Student: The target is a DUF3791 domain-containing protein from the FCB group: MNEQQQNRVTYIIYCINAFAERYKLSAKQAFAYLQRFKGLVFLDECYEAEHQLSLSDAVDDLSVICKRNGGGLG

The starting binder is a nanobody: QWQLVESGGGLVQAGGSLRLSCTASGFRGRIFGVGWYRQTAGNEREWVAFISVTGKLAYADSVKGRFTISRDNAKNTVYLQMNSLKPEDTAVYYCATLIEDPDSPTGMKPYWGQGTPVTVSS

The two are predicted to dock like this:
Amino acid sequence: MNEQQQNRVTYIIYCINAFAERYKLSAKQAFAYLQRFKGLVFLDECYEAEHQLSLSDAVDDLSVICKRNGGGLG
Amino acid sequence: QWQLVESGGGLVQAGGSLRLSCTASGFRGRIFGVGWYRQTAGNEREWVAFISVTGKLAYADSVKGRFTISRDNAKNTVYLQMNSLKPEDTAVYYCATLIEDPDSPTGMKPYWGQGTPVTVSS
């Protein structure tokens, strides 16, 4: 796995953990929620832009994206 | 049927400014973000700027401090204000949106405009 792919995976993990912290979830719960409600797809598609933001800003975006796709948090 | 239209490109001297527009018509769907990209001949498209669904702004390092992205929701238009232009900014500029598409395997689909050319002379 090259450095760019490593950075992308690391960023996604940081976002999962930040989302878990915001909503008082385990990392497993946050991962399942973000996967089900299109949060992980959004991060992957928009990685180049989203990783320039703070984690708090990224979680704001994730909250809206997931809620628009059927999620109950946010 | 919706479409994206870029405008505002042209020829400008180094140090000058241009304002690009990206207008969505017939479009009311769920937009997950709007980005500007640019492409020179023989190269892949390069990300330039992004405005997120919550209004957060991000820029590629090569344009930080010179370009500003903004949005006018009433006009369904996203702008890229390009200041202090350099010859290396010469490219075709595209706007792209990521919108909900239940028929896509990921549930989302990128949509691209036709592009607006920008030439910065030295």

Where do they meet?

Tutor: On a mostly helical surface. The binder's CDR1 lies by target I65 and R68, CDR2 runs from target C46 to I65, and CDR3 covers target K38, V41, F42 and E45. Framework W47 rests on target E48, A49 and Q52. Numbering is sequential along each chain, not by an antibody scheme. All structures and binding outcomes here are computed, not measured. Each variant is compared with its parent, the best design so far.

Student: Should I prioritize R30D when choosing which binders to make?

Tutor: Yes, predicted binding rises sharply, and this becomes the parent. In CDR1, R30 lay against target R68 and hydrogen-bonded to its backbone. D30 keeps only the packing, but probably helps by replacing a like charge with an opposite one.

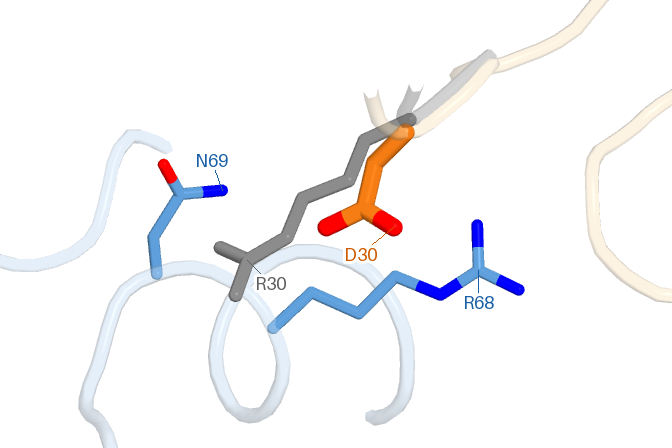
R30D beside target R68 and N69, with the old side chain gray, the new one orange and target residues blue. Only one of the repeated predictions is pictured each time, with dashes for its possible hydrogen bonds; the description keeps to bonds found in a majority of the models.

Student: Would F50R+V53N+K56R+T106S be a stronger or weaker candidate?

Tutor: Far weaker, by prediction, and it sits differently. In CDR2, R50 trades packing on target C46 and A49 for L53 and a salt bridge to D61, N53 loses its contacts, and R56 keeps its salt bridges. CDR3's S106 adds hydrogen bonds to target E45 and N69. Lost hydrophobic packing may outweigh the polar gains, though no mutation is isolated.

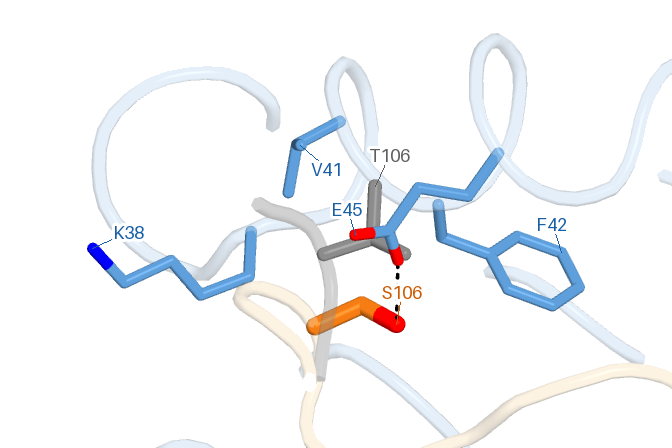
T106S near target K38, V41, F42 and E45, with the old binder laid onto the new pose.

Student: Following V53I, how does the binder compare with the parent?

Tutor: It is predicted to bind worse. The longer side chain keeps target V64 and I65 but exchanges D61 for R68. Binder D30 gains a salt bridge while I31 and T54 lose backbone hydrogen bonds, suggesting that the loops shift.

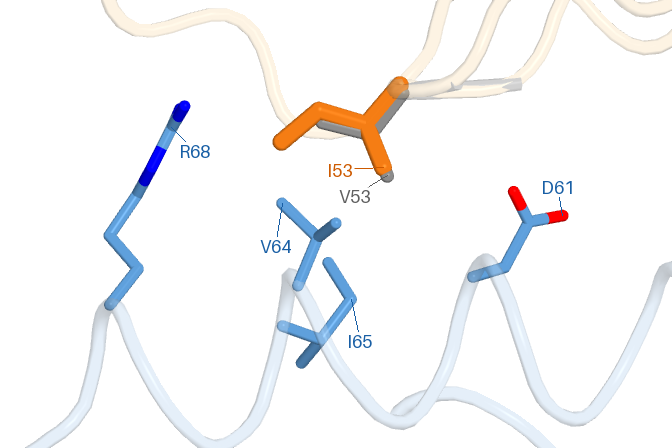
V53I among target D61, V64, I65 and R68.

Student: Would T54Y+A58Y+E100L+T106V likely compromise the binder's hold?

Tutor: Yes, the predicted loss is large, and no reliable pose emerges. Binder T54 hydrogen-bonded to target D61, and A58 sat against target A49. Tyrosines may crowd those CDR2 sites, but the two CDR3 mutations could also contribute.

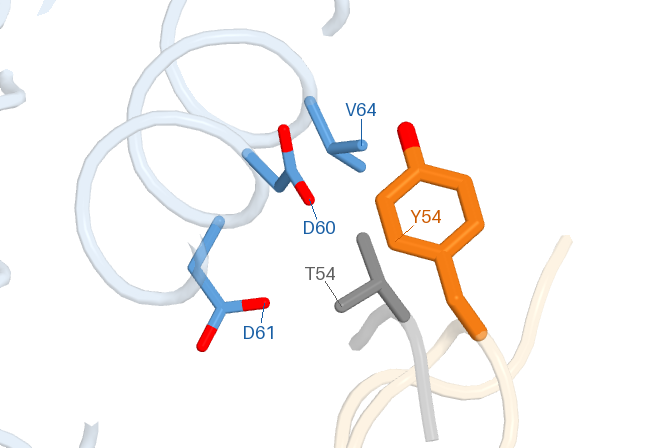
T54Y with target D60, D61 and V64.

Student: Does E100N bind less well than the parent?

Tutor: No, it is predicted to bind better and is carried forward. In CDR3, E100 only grazed target N69. The shorter, neutral amide hydrogen-bonds to both K38 and N69, and binder G107's backbone also bonds to K38. That network plausibly explains the gain.

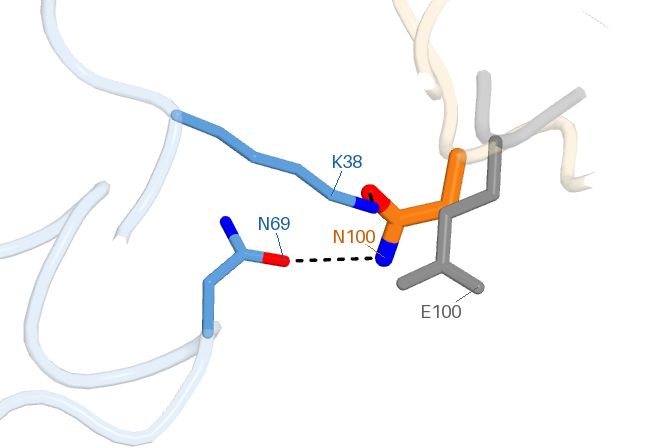
E100N with target K38 and N69.

Student: Is F32Y likely to make the binder stickier?

Tutor: No, predicted binding is about unchanged, so the parent stays. This CDR1 ring still lies against target I65 and R68, adding contact with F42 and a hydrogen bond to N69. Shedding water from the hydroxyl may offset those gains.

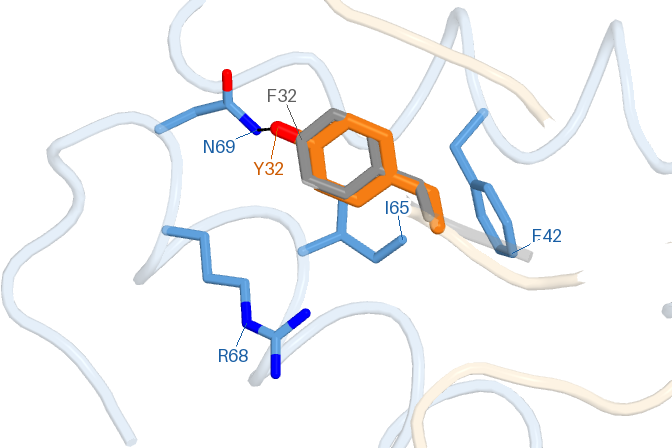
F32Y with target F42, I65, R68 and N69.

Student: Does M108F deserve priority?

Tutor: No, predicted binding falls steeply. This CDR3 position still touches target K38 and V41, but binder F50 and L98 lose target F42, and A58 loses target Q52. A rigid ring may disturb packing that flexible methionine accommodates.

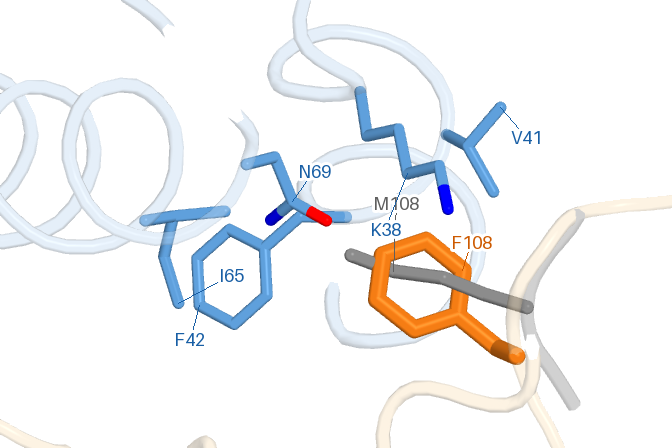
M108F with target K38, V41, F42, I65 and N69.

Student: Would I31D be a stronger or weaker candidate?

Tutor: Neither; it is modelled as equivalent and is not kept. In CDR1, I31 only brushed target R68. D31 hydrogen-bonds to it through the binder's backbone, so the side chain may matter little.

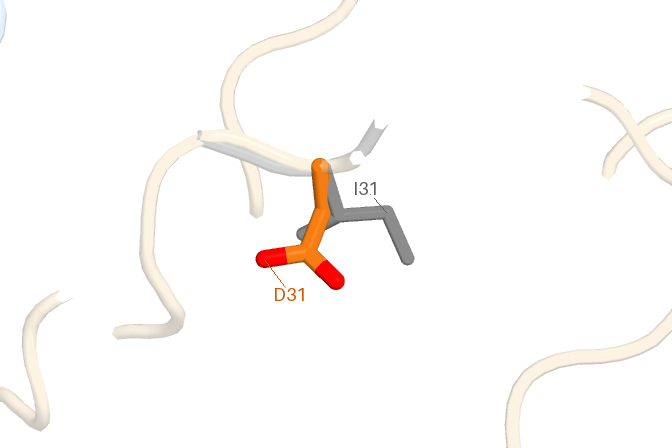
I31D, with no target residue close enough to draw.

Student: How does the binder compare with the parent after F32E?

Tutor: Its computed binding is worse. Glutamate hardly reaches target I65 and R68, where the ring rested, and binder N100 and G107 lose their hydrogen bonds to target K38. Since tyrosine is tolerated, this spot seems to prefer an aromatic surface.

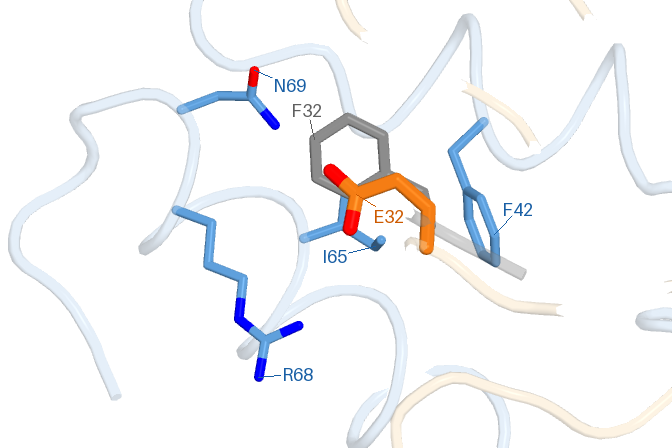
F32E with target F42, I65, R68 and N69.

Student: Would N100W likely loosen the hold?

Tutor: Yes, severely, in the prediction. Tryptophan leans on target K38 but forfeits asparagine's hydrogen bonds to K38 and N69, while the backbone bond to K38 moves from binder G107 to T106. Bulk seems a poor substitute for well-placed polar atoms.

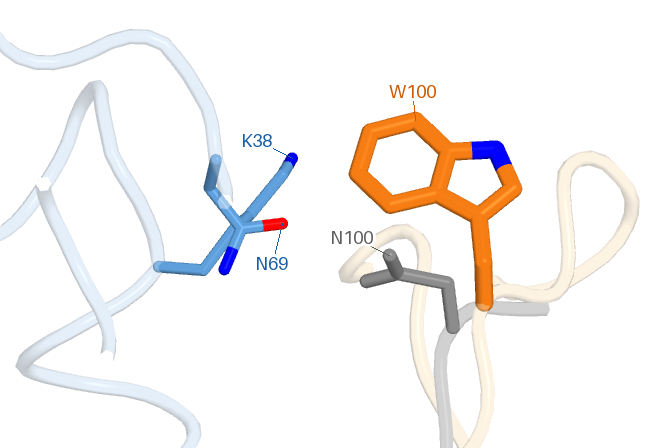
N100W with target K38 and N69.

Student: Does F50V+T54P+L57F+P110I bind less well?

Tutor: Yes, far less well by prediction, with no dependable pose. Binder F50 covered target F42, C46 and A49, and T54 bonded to target D61, whereas L57 and P110 were peripheral. Valine offers less surface and proline cannot donate hydrogen bonds, but their effects cannot be separated here.

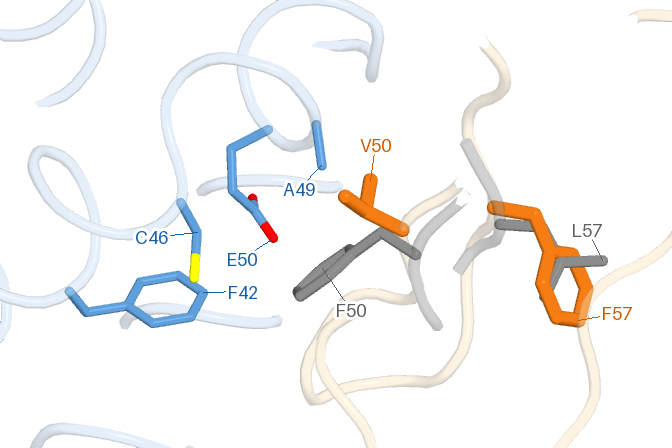
F50V+L57F near target F42, C46, A49 and E50, with the variant laid onto the parent's pose.

Student: Is F32E+T54N+K56M+A58L likely to be stickier?

Tutor: No, it is expected to be much less sticky, and its placement is uncertain. F32E is already unfavorable alone. Methionine cannot keep binder K56's salt bridge to target D60, and the other mutations may disturb contacts with target D61, A49 and Q52.

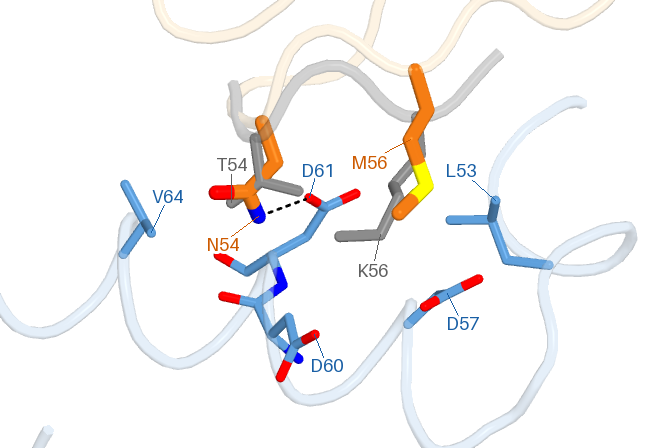
T54N+K56M with target L53, D57, D60, D61 and V64.

Student: Should I prioritize V53I+L57I+S104T+K109G?

Tutor: Yes, predicted binding rises, making this the parent. Binder I53 keeps target V64 and I65, while I57 in CDR2 and T104 and G109 in CDR3 make little or no contact. Binder D30 gains a salt bridge to target R68 and M108 reaches target F42, though F32 and T54 lose some contacts. V53I alone was unfavorable in an earlier parent, and the contacts do not reveal which mutation helps.

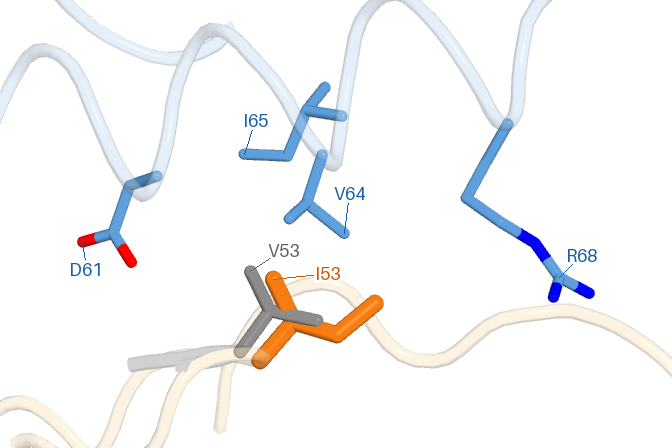
V53I with target D61, V64, I65 and R68.

Student: Would F32Y+S52R+N100E+M108L be stronger or weaker?

Tutor: Much weaker, the prediction suggests, without a trustworthy pose. CDR2's small S52 hydrogen-bonded to target D61, where arginine may not fit, and N100E reverses a favorable mutation. F32Y was tolerated alone, and M108L's share is unknown.

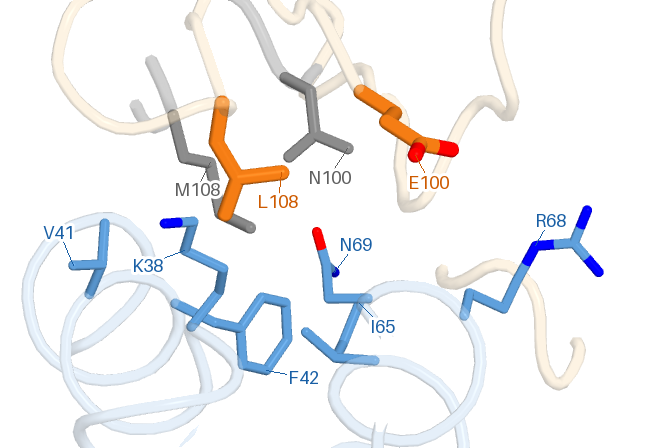
N100E+M108L with target K38, V41, F42, I65, R68 and N69.

Student: Following I53L, how does binding compare?

Tutor: It is predicted to be comparable, so I53 stays. Leucine keeps target V64 and swaps I65 for R68, apparently an even trade between aliphatic side chains of equal size.

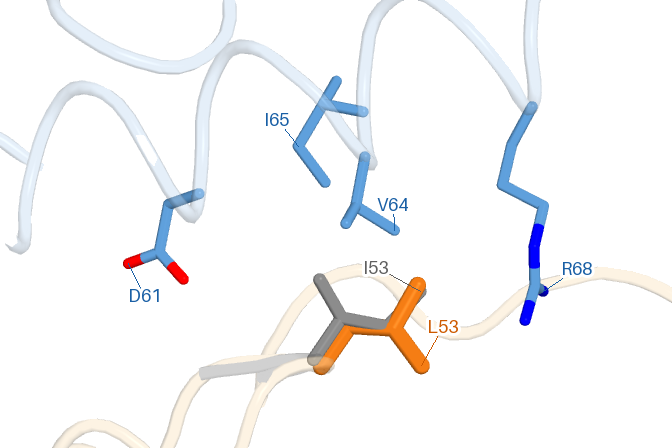
I53L with target D61, V64, I65 and R68.

Student: Would G33P likely compromise the hold?

Tutor: Yes, a large loss is predicted. CDR1's G33 had no lasting contact, and proline reaches target F42. However, binder F50 loses F42, F32 loses target I65, and D30 loses its salt bridge. Despite new backbone hydrogen bonds elsewhere, proline may distort the loop and displace its neighbors.

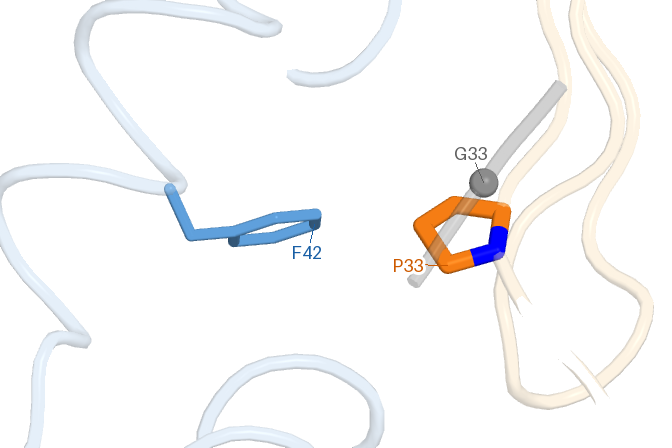
G33P beside target F42.

Student: Does S52Y bind less well than the parent?

Tutor: Yes, computed binding is far poorer, with no reliable placement. Serine hydrogen-bonded to target D61, and tyrosine probably lacks room there, as arginine may have.

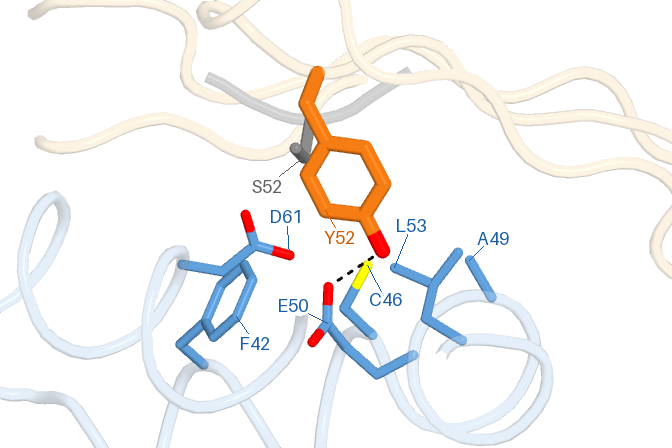
S52Y with target F42, C46, A49, E50, L53 and D61.

Student: Is I53Y likely to make the binder stickier?

Tutor: No, it is predicted to be far less sticky. Tyrosine retains target V64 but loses I65. Leucine gave up I65 without penalty, so the ring's bulk or polar tip is the likelier problem.

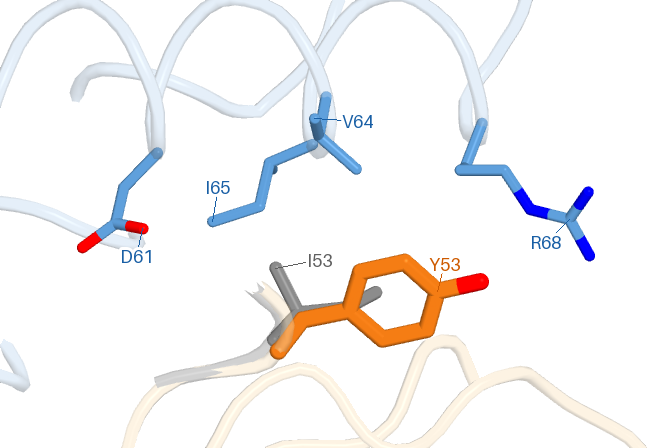
I53Y with target D61, V64, I65 and R68.

Student: Which design ranks best overall?

Tutor: The one carrying R30D+V53I+L57I+E100N+S104T+K109G, with a confidently modelled interface and far better predicted binding than the start: QWQLVESGGGLVQAGGSLRLSCTASGFRGDIFGVGWYRQTAGNEREWVAFISITGKIAYADSVKGRFTISRDNAKNTVYLQMNSLKPEDTAVYYCATLINDPDTPTGMGPYWGQGTPVTVSS

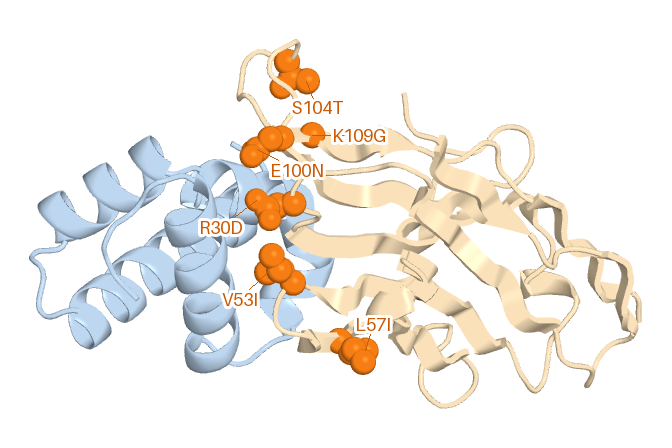
The final complex, with the target pale blue, the binder pale orange and side chains that differ from the start as orange spheres.

Student: What does this target want from a binder?

Tutor: The predictions favor hydrophobic packing bordered by matched polar groups. For packing, the binder uses an aromatic at 32 against target I65, a modest aliphatic at 53 against target V64, and flexible M108 against target K38, V41 and F42. Binder W47, F50, A58 and L98 complete that surface, though none is varied alone.

Around it, they favor acidic D30 by target R68, the N100 amide between target K38 and N69, and small S52 at target D61. Binder T54 also bonds to D61, and K56 pairs with target D60, but both change only in combinations.

They disfavor arginine at 30, glutamate at 32 or 100, proline at 33, and aromatic bulk at 52, 53, 100 or 108.